The surface that this binder covers on GrpE, the nucleotide exchange factor of Buchnera aphidicola, is a long strip formed mostly by helices. Much of it is hydrophobic, with charged and polar side chains set along it. The binder is an 87-residue miniprotein that lays its first two helices, and the loop joining them, against this strip. Every structure and every outcome described here comes from computational prediction, not from measurement.

Target sequence: MINKIKIIKNLISDEKKEILFINKLSDKNMDIYLKRIEKDIYIFHKYSLSKIISSILPDIDNIEKSIALSKLDKKFQLIYIELKNILKLVMNVLNKYHVTTIYNTNVLLDPSIHQAISVSSSTTIQKNYIIEVMQKGYKLYKRVLRPAMVIVSQ

Starting binder sequence: NALKEIRRLAREVFKRVKRIVRRLKGMAPEIRKLLRKVLRRLVYLAEAIDEIIEAAGDEEYAKGRRRRKRELEEDEEDVEEIEREAQ

This is the structural model for those sequences.
């Protein structure tokens, strides 16, 4: 009779220890889960910003083409001015958030930021240097959102 | 933050480009075509940004959801009108 009571008390104590251990694991698992969620949210926001800015770049290109076309005819001079102001407004905001433009000529081709779409002869530009930028590239901080599409001297 | 400021930018650019496109009605079809594409893409961009900010659980931003949806529906109607004029 007394040995049965001790055996039962030991079983209850072991169950209590197991429940406490499970509860501690649950708390640690919750902390790990919350930290993973915080990391996923941070990555989601960073990726989303990069994606949104990248999706603006064709619109910047179309505004720049419209500026070039409107410059050709003085009856569109007001439109030209308005479009330049819109482009300035866009670039001011993008520059504030650390977007920079890849557009320099007469620099050595750098495959990490340039994509050569053709080669051409030049009397003034050294071989393997950029002659012309056909489409501007962009970076968000150090991340290349889009390489510049360039003509390289050969 | 950055996404909210870009969202406000998209709305401002949309309004300014729309005014230009309407002033070019019947003129400069190549310029009008380029800017019409900008208008269409800005509607999609604004929708995408709103979805991202609301999915992140920004409750203050969610307070303006009905107003922003109405504005986008109006902008969508304007773009459809402009696209039909190009045909």
């Amino acid at each position: 009779m007394i040995n049965k009571i001790k055996i039962i008390k030991n079983l209850i104590s072991d169950e209590k220890k197991e429940i406490l251990f499970i509860n501690k694991l649950s708390d640690k698992n919750m902390d790990i889960y919350l930290k993973r969620i915080e990391k996923d949210i941070y990555i989601f926001h960073k990726y989303s910003l990069s994606k949104i800015i990248s999706s603006i770049l064709p619109d910047i290109d179309n505004i720049e083409k419209s500026i070039a076309l409107s410059k050709l005819d003085k009856k569109f001079q007001l439109i030209y001015i308005e479009l330049k102001n819109i482009l300035k407004l866009v670039m001011n905001v993008l520059n504030k958030y650390h977007v920079t433009t890849i557009y320099n000529t007469n620099v050595l081709l750098d495959p990490s930021i340039h994509q050569a779409i053709s080669v051409s002869s030049s009397t003034t530009i050294q071989k393997n240097y950029i002659i012309e930028v056909m489409q501007k590239g962009y970076k968000l901080y150090k991340r290349v959102l889009r390489p510049a599409m360039v003509i390289v001297s050969q | 933050n950055a996404l909210k400021e870009i969202r406000r930018l998209a709305r401002e650019v949309f309004k300014r480009v729309k005014r230009i496109v309407r002033r070019l009605k019947g003129m400069a079809p190549e310029i009008r075509k380029l800017l019409r594409k900008v208008l269409r893409r800005l509607v999609y961009l604004a929708e995408a940004i709103d979805e991202i900010i609301e999915a992140a659980g920004d409750e203050e931003y969610a307070k303006g959801r009905r107003r922003r949806k109405r504005e986008l529906e109006e902008d969508e109607e304007d773009v459809e009108e402009i696209e039909r004029e190009a045909q």

In the starting design, helix 1 runs from the target's L49 and Y97 past V93, L89 and I86 to I79. The loop meets the target's F76, and helix 2 returns past its L69, N62 and D59 to I52 and F44. Each variant is made from the running best, initially this design, and compared with it.

The first variant combines A2L and I20E. The binder's A2 rests against the target's L49 and Y97, while its I20 sits on the target's I79, E82 and L83. The variant ranks worse, and the model cannot place it with confidence. A glutamate between hydrophobic side chains and beside the like-charged E82 is a plausible cause, but the two substitutions cannot be separated here.

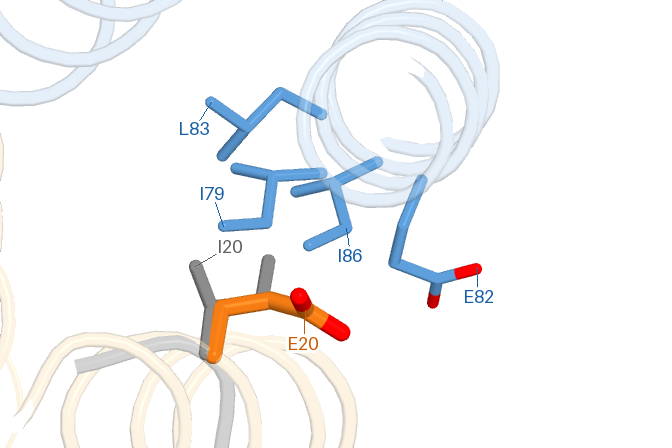
I20E beside I79, E82, L83 and I86, with the old side chain in gray, the new one in orange and the target's residues in blue. Each close-up shows one of several predicted models, with close polar atoms joined by dashes; some don't hold up in repeat predictions, and the text doesn't count them.

A2P changes the same alanine, this time together with L9K, which replaces a leucine lying across the target's L89, V90 and V93. Predicted affinity is far lower, and no reliable pose emerges. Burying a charged lysine on this patch would probably cost much of its favorable hydration, though the proline may contribute too.

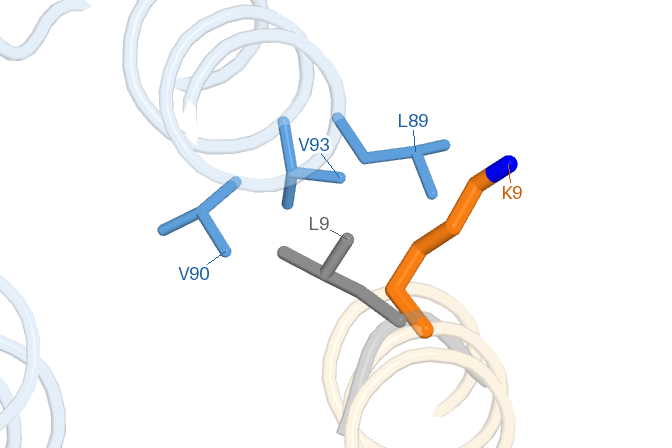
L9K with the target's L89, V90 and V93.

Next come I6L and L35A. The binder's I6 touches the target's I53, and its L35 reaches the target's S66 and L83. By the model, this variant is much less likely to bind, and its position is uncertain. Alanine could leave a cavity where the leucine was, and exchanging isoleucine for leucine moves a branch point even though the size is unchanged. Either might spoil a close fit.

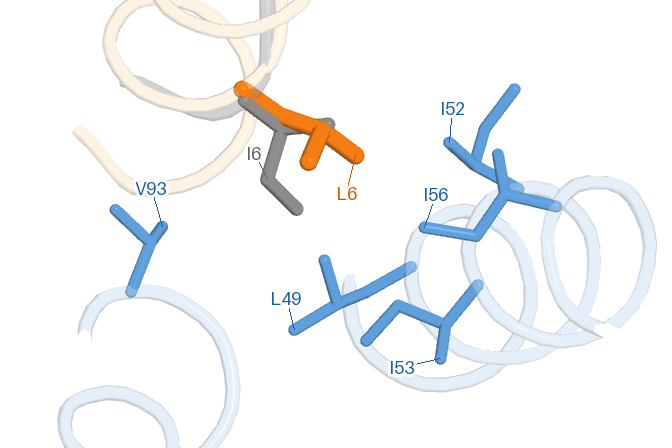
I6L among the target's L49, I52, I53, I56 and V93.

V13E acts alone, on a valine in helix 1 that leans on the target's I86. It ranks far worse, with no dependable placement on the target. The likely reason is that a carboxylate needs water or a polar partner, and the surface around I86 is mostly hydrocarbon.

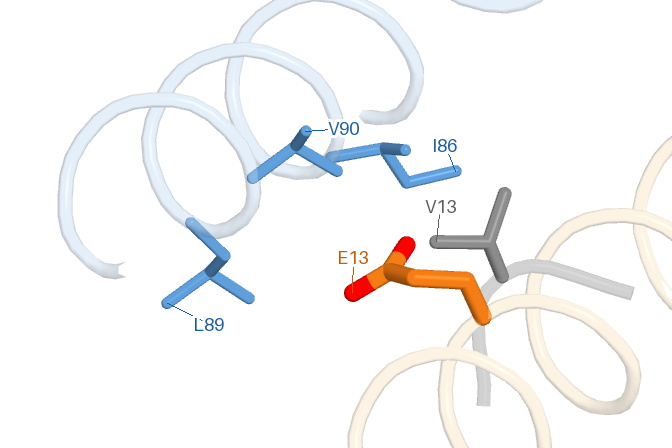
V13E facing the target's I86, L89 and V90.

L9V shortens the leucine on the target's L89, V90 and V93, and R41Y accompanies it. The binder's R41 lies against the target's P58 and D59, forms a salt bridge with D59 and donates a hydrogen bond to the backbone of S55. Predicted affinity is lower. The pose shifts: V9 no longer reaches V90, Y41 merely rests on D59, and the binder's I6 leaves the target's I53. Both the shorter reach and the missing polar bonds could be responsible.

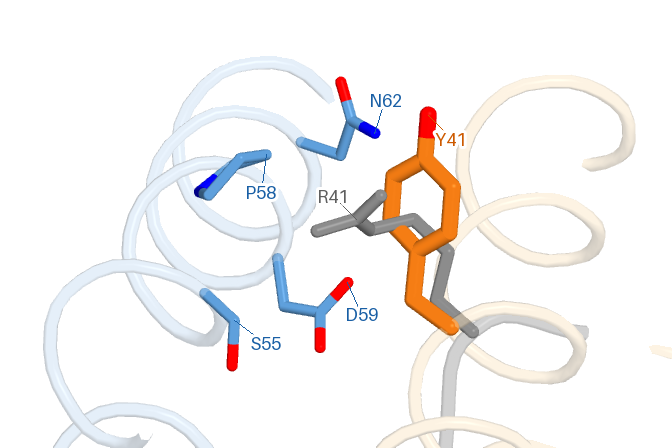
R41Y near the target's S55, P58, D59 and N62.

V38K replaces a valine in helix 2 that sits against the target's D59. The variant is far less likely to bind, by the model, which finds no convincing pose. A lysine near an aspartate looks attractive on paper, but D59 already pairs with the binder's R41, and this spot may be too enclosed for a long, charged side chain.

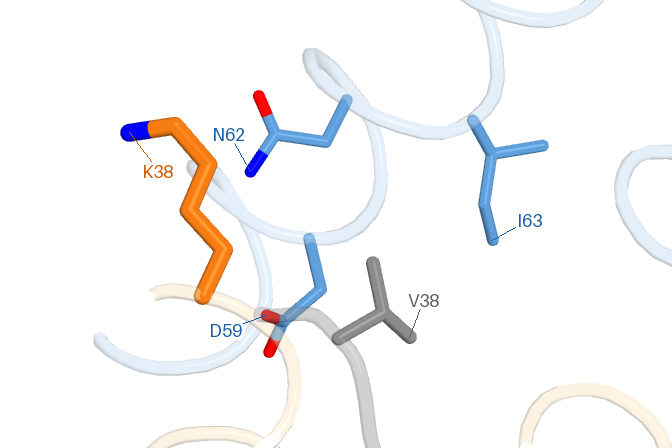
V38K, laid onto the earlier design's pose, with the target's D59, N62 and I63.

In the binder's loop, A28 touches the target's F76, and A28Y puts an aromatic ring there. This ranks far worse and cannot be positioned reliably. Aromatic rings often pack well together, but only when there is room, and the loop may sit too close to the target to accommodate tyrosine.

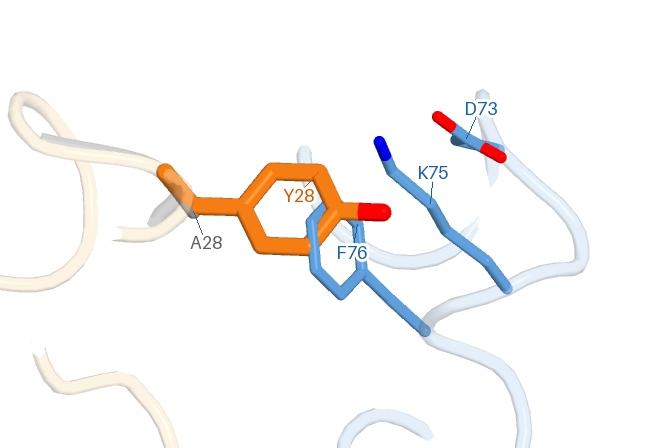
A28Y, laid onto the earlier design's pose, with the target's D73, K75 and F76.

I20T and L35W alter two binder residues that share the target's L83, with I20 also touching its I79 and E82, and L35 its S66. Predicted affinity falls steeply, and the pose is again uncertain. Threonine offers less hydrophobic surface than isoleucine, and tryptophan may overfill the leucine's space, but neither is tested alone.

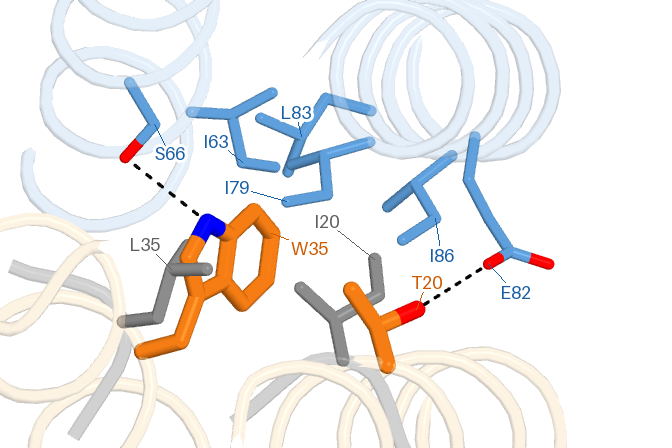
L35W and I20T with the target's I63, S66, I79, E82, L83 and I86.

L24H changes a loop leucine that lies on the target's F76 and I79. It comes with R41F, at the arginine bonded to the target's S55 and D59. The variant ranks better and becomes the running best. H24 touches the target's L78 and I79, while the binder's M27 gains I79 and its I31 gains F76. F41 rests on D59 without the arginine's polar bonds, and the binder's V38 loses D59. Closer packing around the loop may explain the gain, although this pair alone cannot assign the credit.

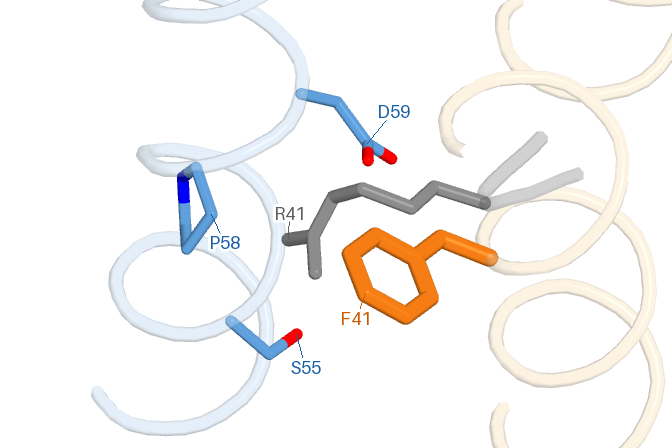
R41F beside the target's S55, P58 and D59.

E30P falls near the beginning of helix 2, on a glutamate that now only grazes the target's L69. It ranks far worse. P30 grazes L69 too, so the contacts do not explain the drop. Proline restricts the backbone and might disturb the way the loop leads into the helix.

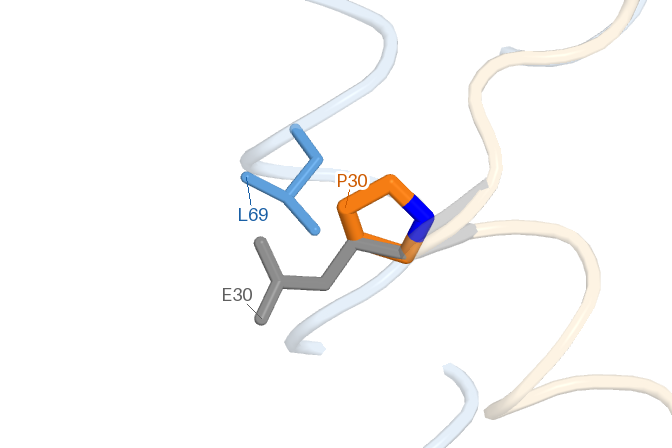
E30P next to the target's L69.

A2L is now tried by itself, at the alanine against the target's L49 and Y97. Predicted affinity is lower. Leucine keeps both partners, but the binder's E5 loses its packing against the target's V93 and K96. Farther away, the binder's V38 regains the target's D59 and its F41 reaches S55. The added bulk seems to nudge helix 1 out of place, at a cost that these gains do not repay.

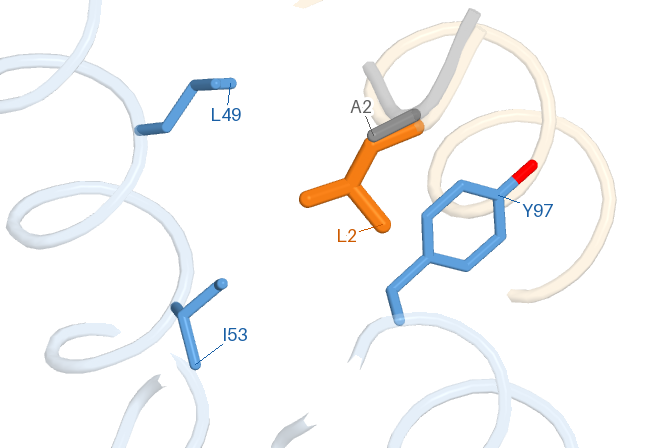
A2L with the target's L49, I53 and Y97.

I20P replaces the isoleucine on the target's I79, E82 and L83. By the model, binding is much less likely, and no trustworthy pose appears. Proline lacks the backbone NH that a helix uses for hydrogen bonding, so it probably distorts helix 1 as well as covering less of the patch. Like glutamate and threonine, it gives up the isoleucine's large hydrophobic side chain.

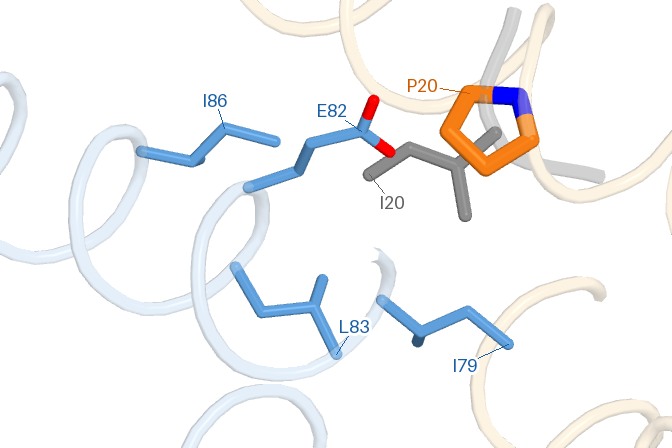
I20P, laid onto the earlier design's pose, with the target's I79, E82, L83 and I86.

N1S and K37I both lie at the margin of the interface: the binder's N1 brushes the target's Y97, and its K37 brushes the target's D59 and N62. The variant ranks better, and both substitutions join the running best. The new side chains touch the target just as lightly, but the binder's V38 returns to D59. A subtle settling of helix 2 is possible, though the contacts say little about why, or about which substitution matters.

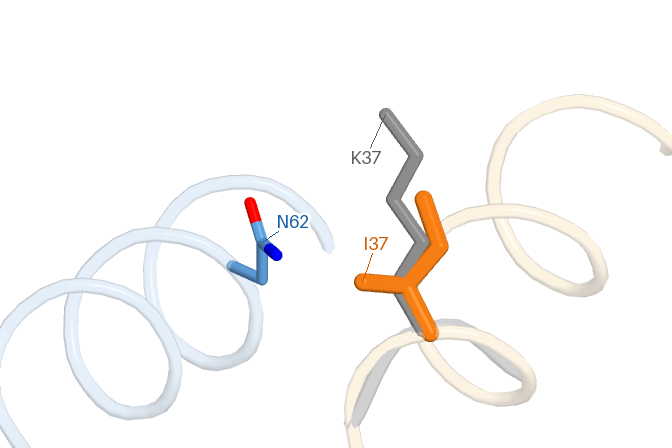
K37I near the target's N62.

L9I revisits the leucine on the target's L89, V90 and V93, while A56L enlarges a binder alanine that just reaches the target's H45. Predicted affinity is much lower. L56 settles against the target's F44 and H45, the binder's L3 gains H45 and its F41 gains I56. However, I9 misses V90, as valine did, and the binder's L3, E5 and I6 lose packing against the target's I52, K96 and I53, respectively. Either the new branching at position 9 or the bulk at 56 could be unseating helix 1.

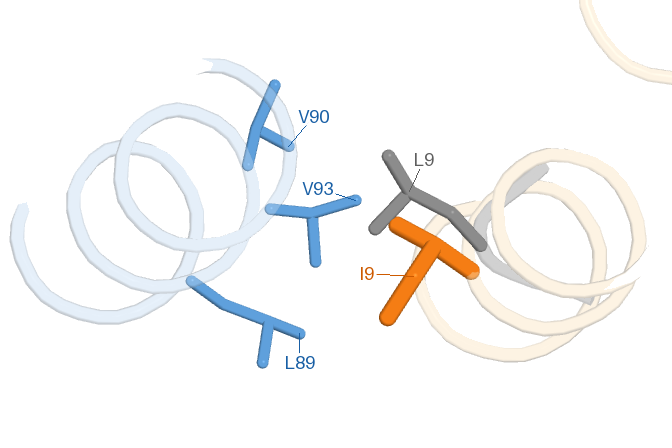
L9I against the target's L89, V90 and V93.

G26P changes a loop glycine in faint contact with the target's F76, and L34S changes a leucine spanning the target's N62, K65 and S66. The variant ranks worse. P26 only skims F76 and I79, and S34 retains just N62, although the binder's H24 gains the target's E82. Leucine can pack against the carbon portions of polar side chains, and serine is probably too short to do the same here. A stiffer loop may also play a part.

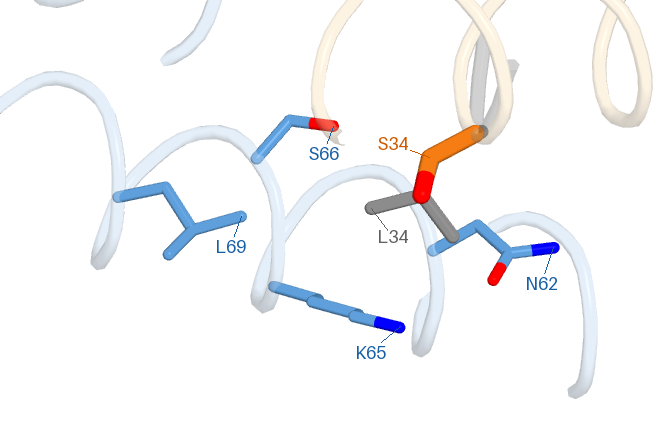
L34S with the target's N62, K65, S66 and L69.

F41R puts arginine back in place of the phenylalanine resting on the target's D59. Predicted affinity is higher, and this becomes the running best. R41 recovers the salt bridge to D59, the hydrogen bond to the S55 backbone and the contact with P58. Farther along helix 2, the binder's I52 and A55 gain the target's I5 and K9, respectively. An acid and a backbone carbonyl appear to suit arginine better than an aromatic ring, which suggests that the earlier pairing with L24H improved in spite of R41F.

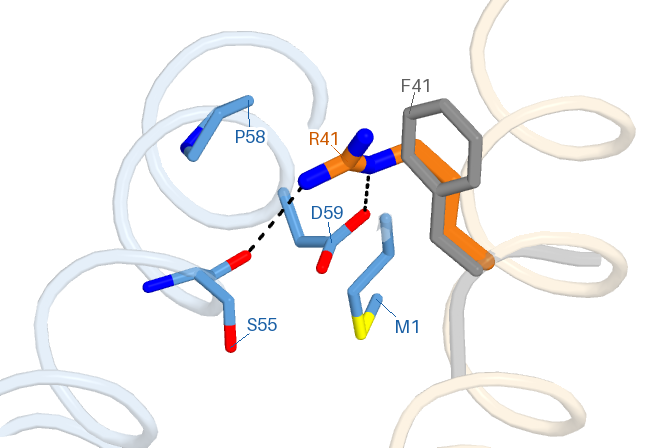
F41R with the target's M1, S55, P58 and D59.

H24L restores the original leucine in place of the histidine on the target's L78 and I79. The variant ranks far worse, so histidine stays. L24 touches the target's F76 instead, and the binder's M27, I31 and A55 lose the target's I79, F76 and K9, respectively. This single substitution shows that histidine matters to the prediction, probably because it lets neighboring residues close onto the target. The more hydrophobic side chain is not always the better fit.

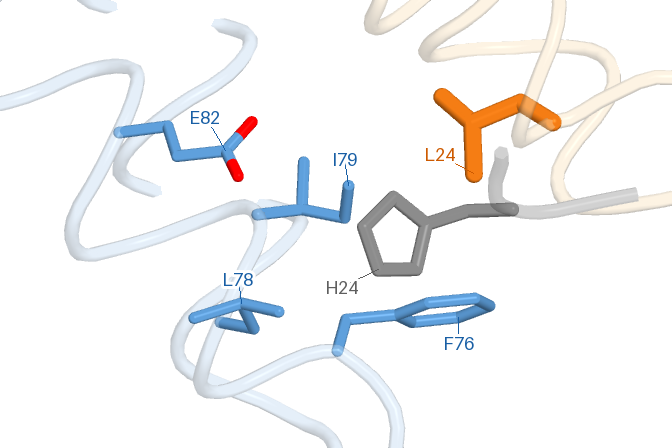
H24L among the target's F76, L78, I79 and E82.

The best design overall is the one produced by F41R, which differs from the start by N1S, L24H and K37I. It ranks far better than the starting design, and its interface is predicted with confidence.

Final binder sequence: SALKEIRRLAREVFKRVKRIVRRHKGMAPEIRKLLRIVLRRLVYLAEAIDEIIEAAGDEEYAKGRRRRKRELEEDEEDVEEIEREAQ

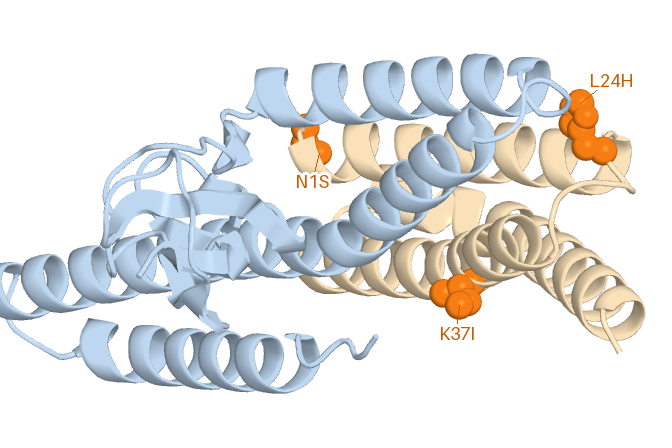
The whole final complex, with the target in pale blue, the binder in pale orange and the side chains that differ from the start as orange spheres.

For this target, the predictions favor well-fitted aliphatic side chains along the hydrophobic strip. On helix 1, that means leucine at 9 for the target's L89, V90 and V93, valine at 13 for its I86, and isoleucine at 20 for its I79 and L83. The binder's I6, L34 and L35 also look worth keeping, though they, like L9, are only changed in pairs. In the loop, histidine at 24 is preferred to leucine, with the binder's M27 and I31 covering the target's I79 and F76. Positions 2, 28 and 38 appear to want compact, nonpolar residues.

Charges are favored where they meet a partner, most clearly arginine at 41 against the target's D59 and the backbone of S55. The salt bridges from the binder's E5 and R23 to the target's K96 and E82 remain in the final model, as does the packing of the binder's L45, I49 and I52 around the target's I52, but none of these positions is varied. The predictions argue against charges on the hydrophobic patches, lysine at 38, extra bulk at 2 or 28, and proline at 20 or 30.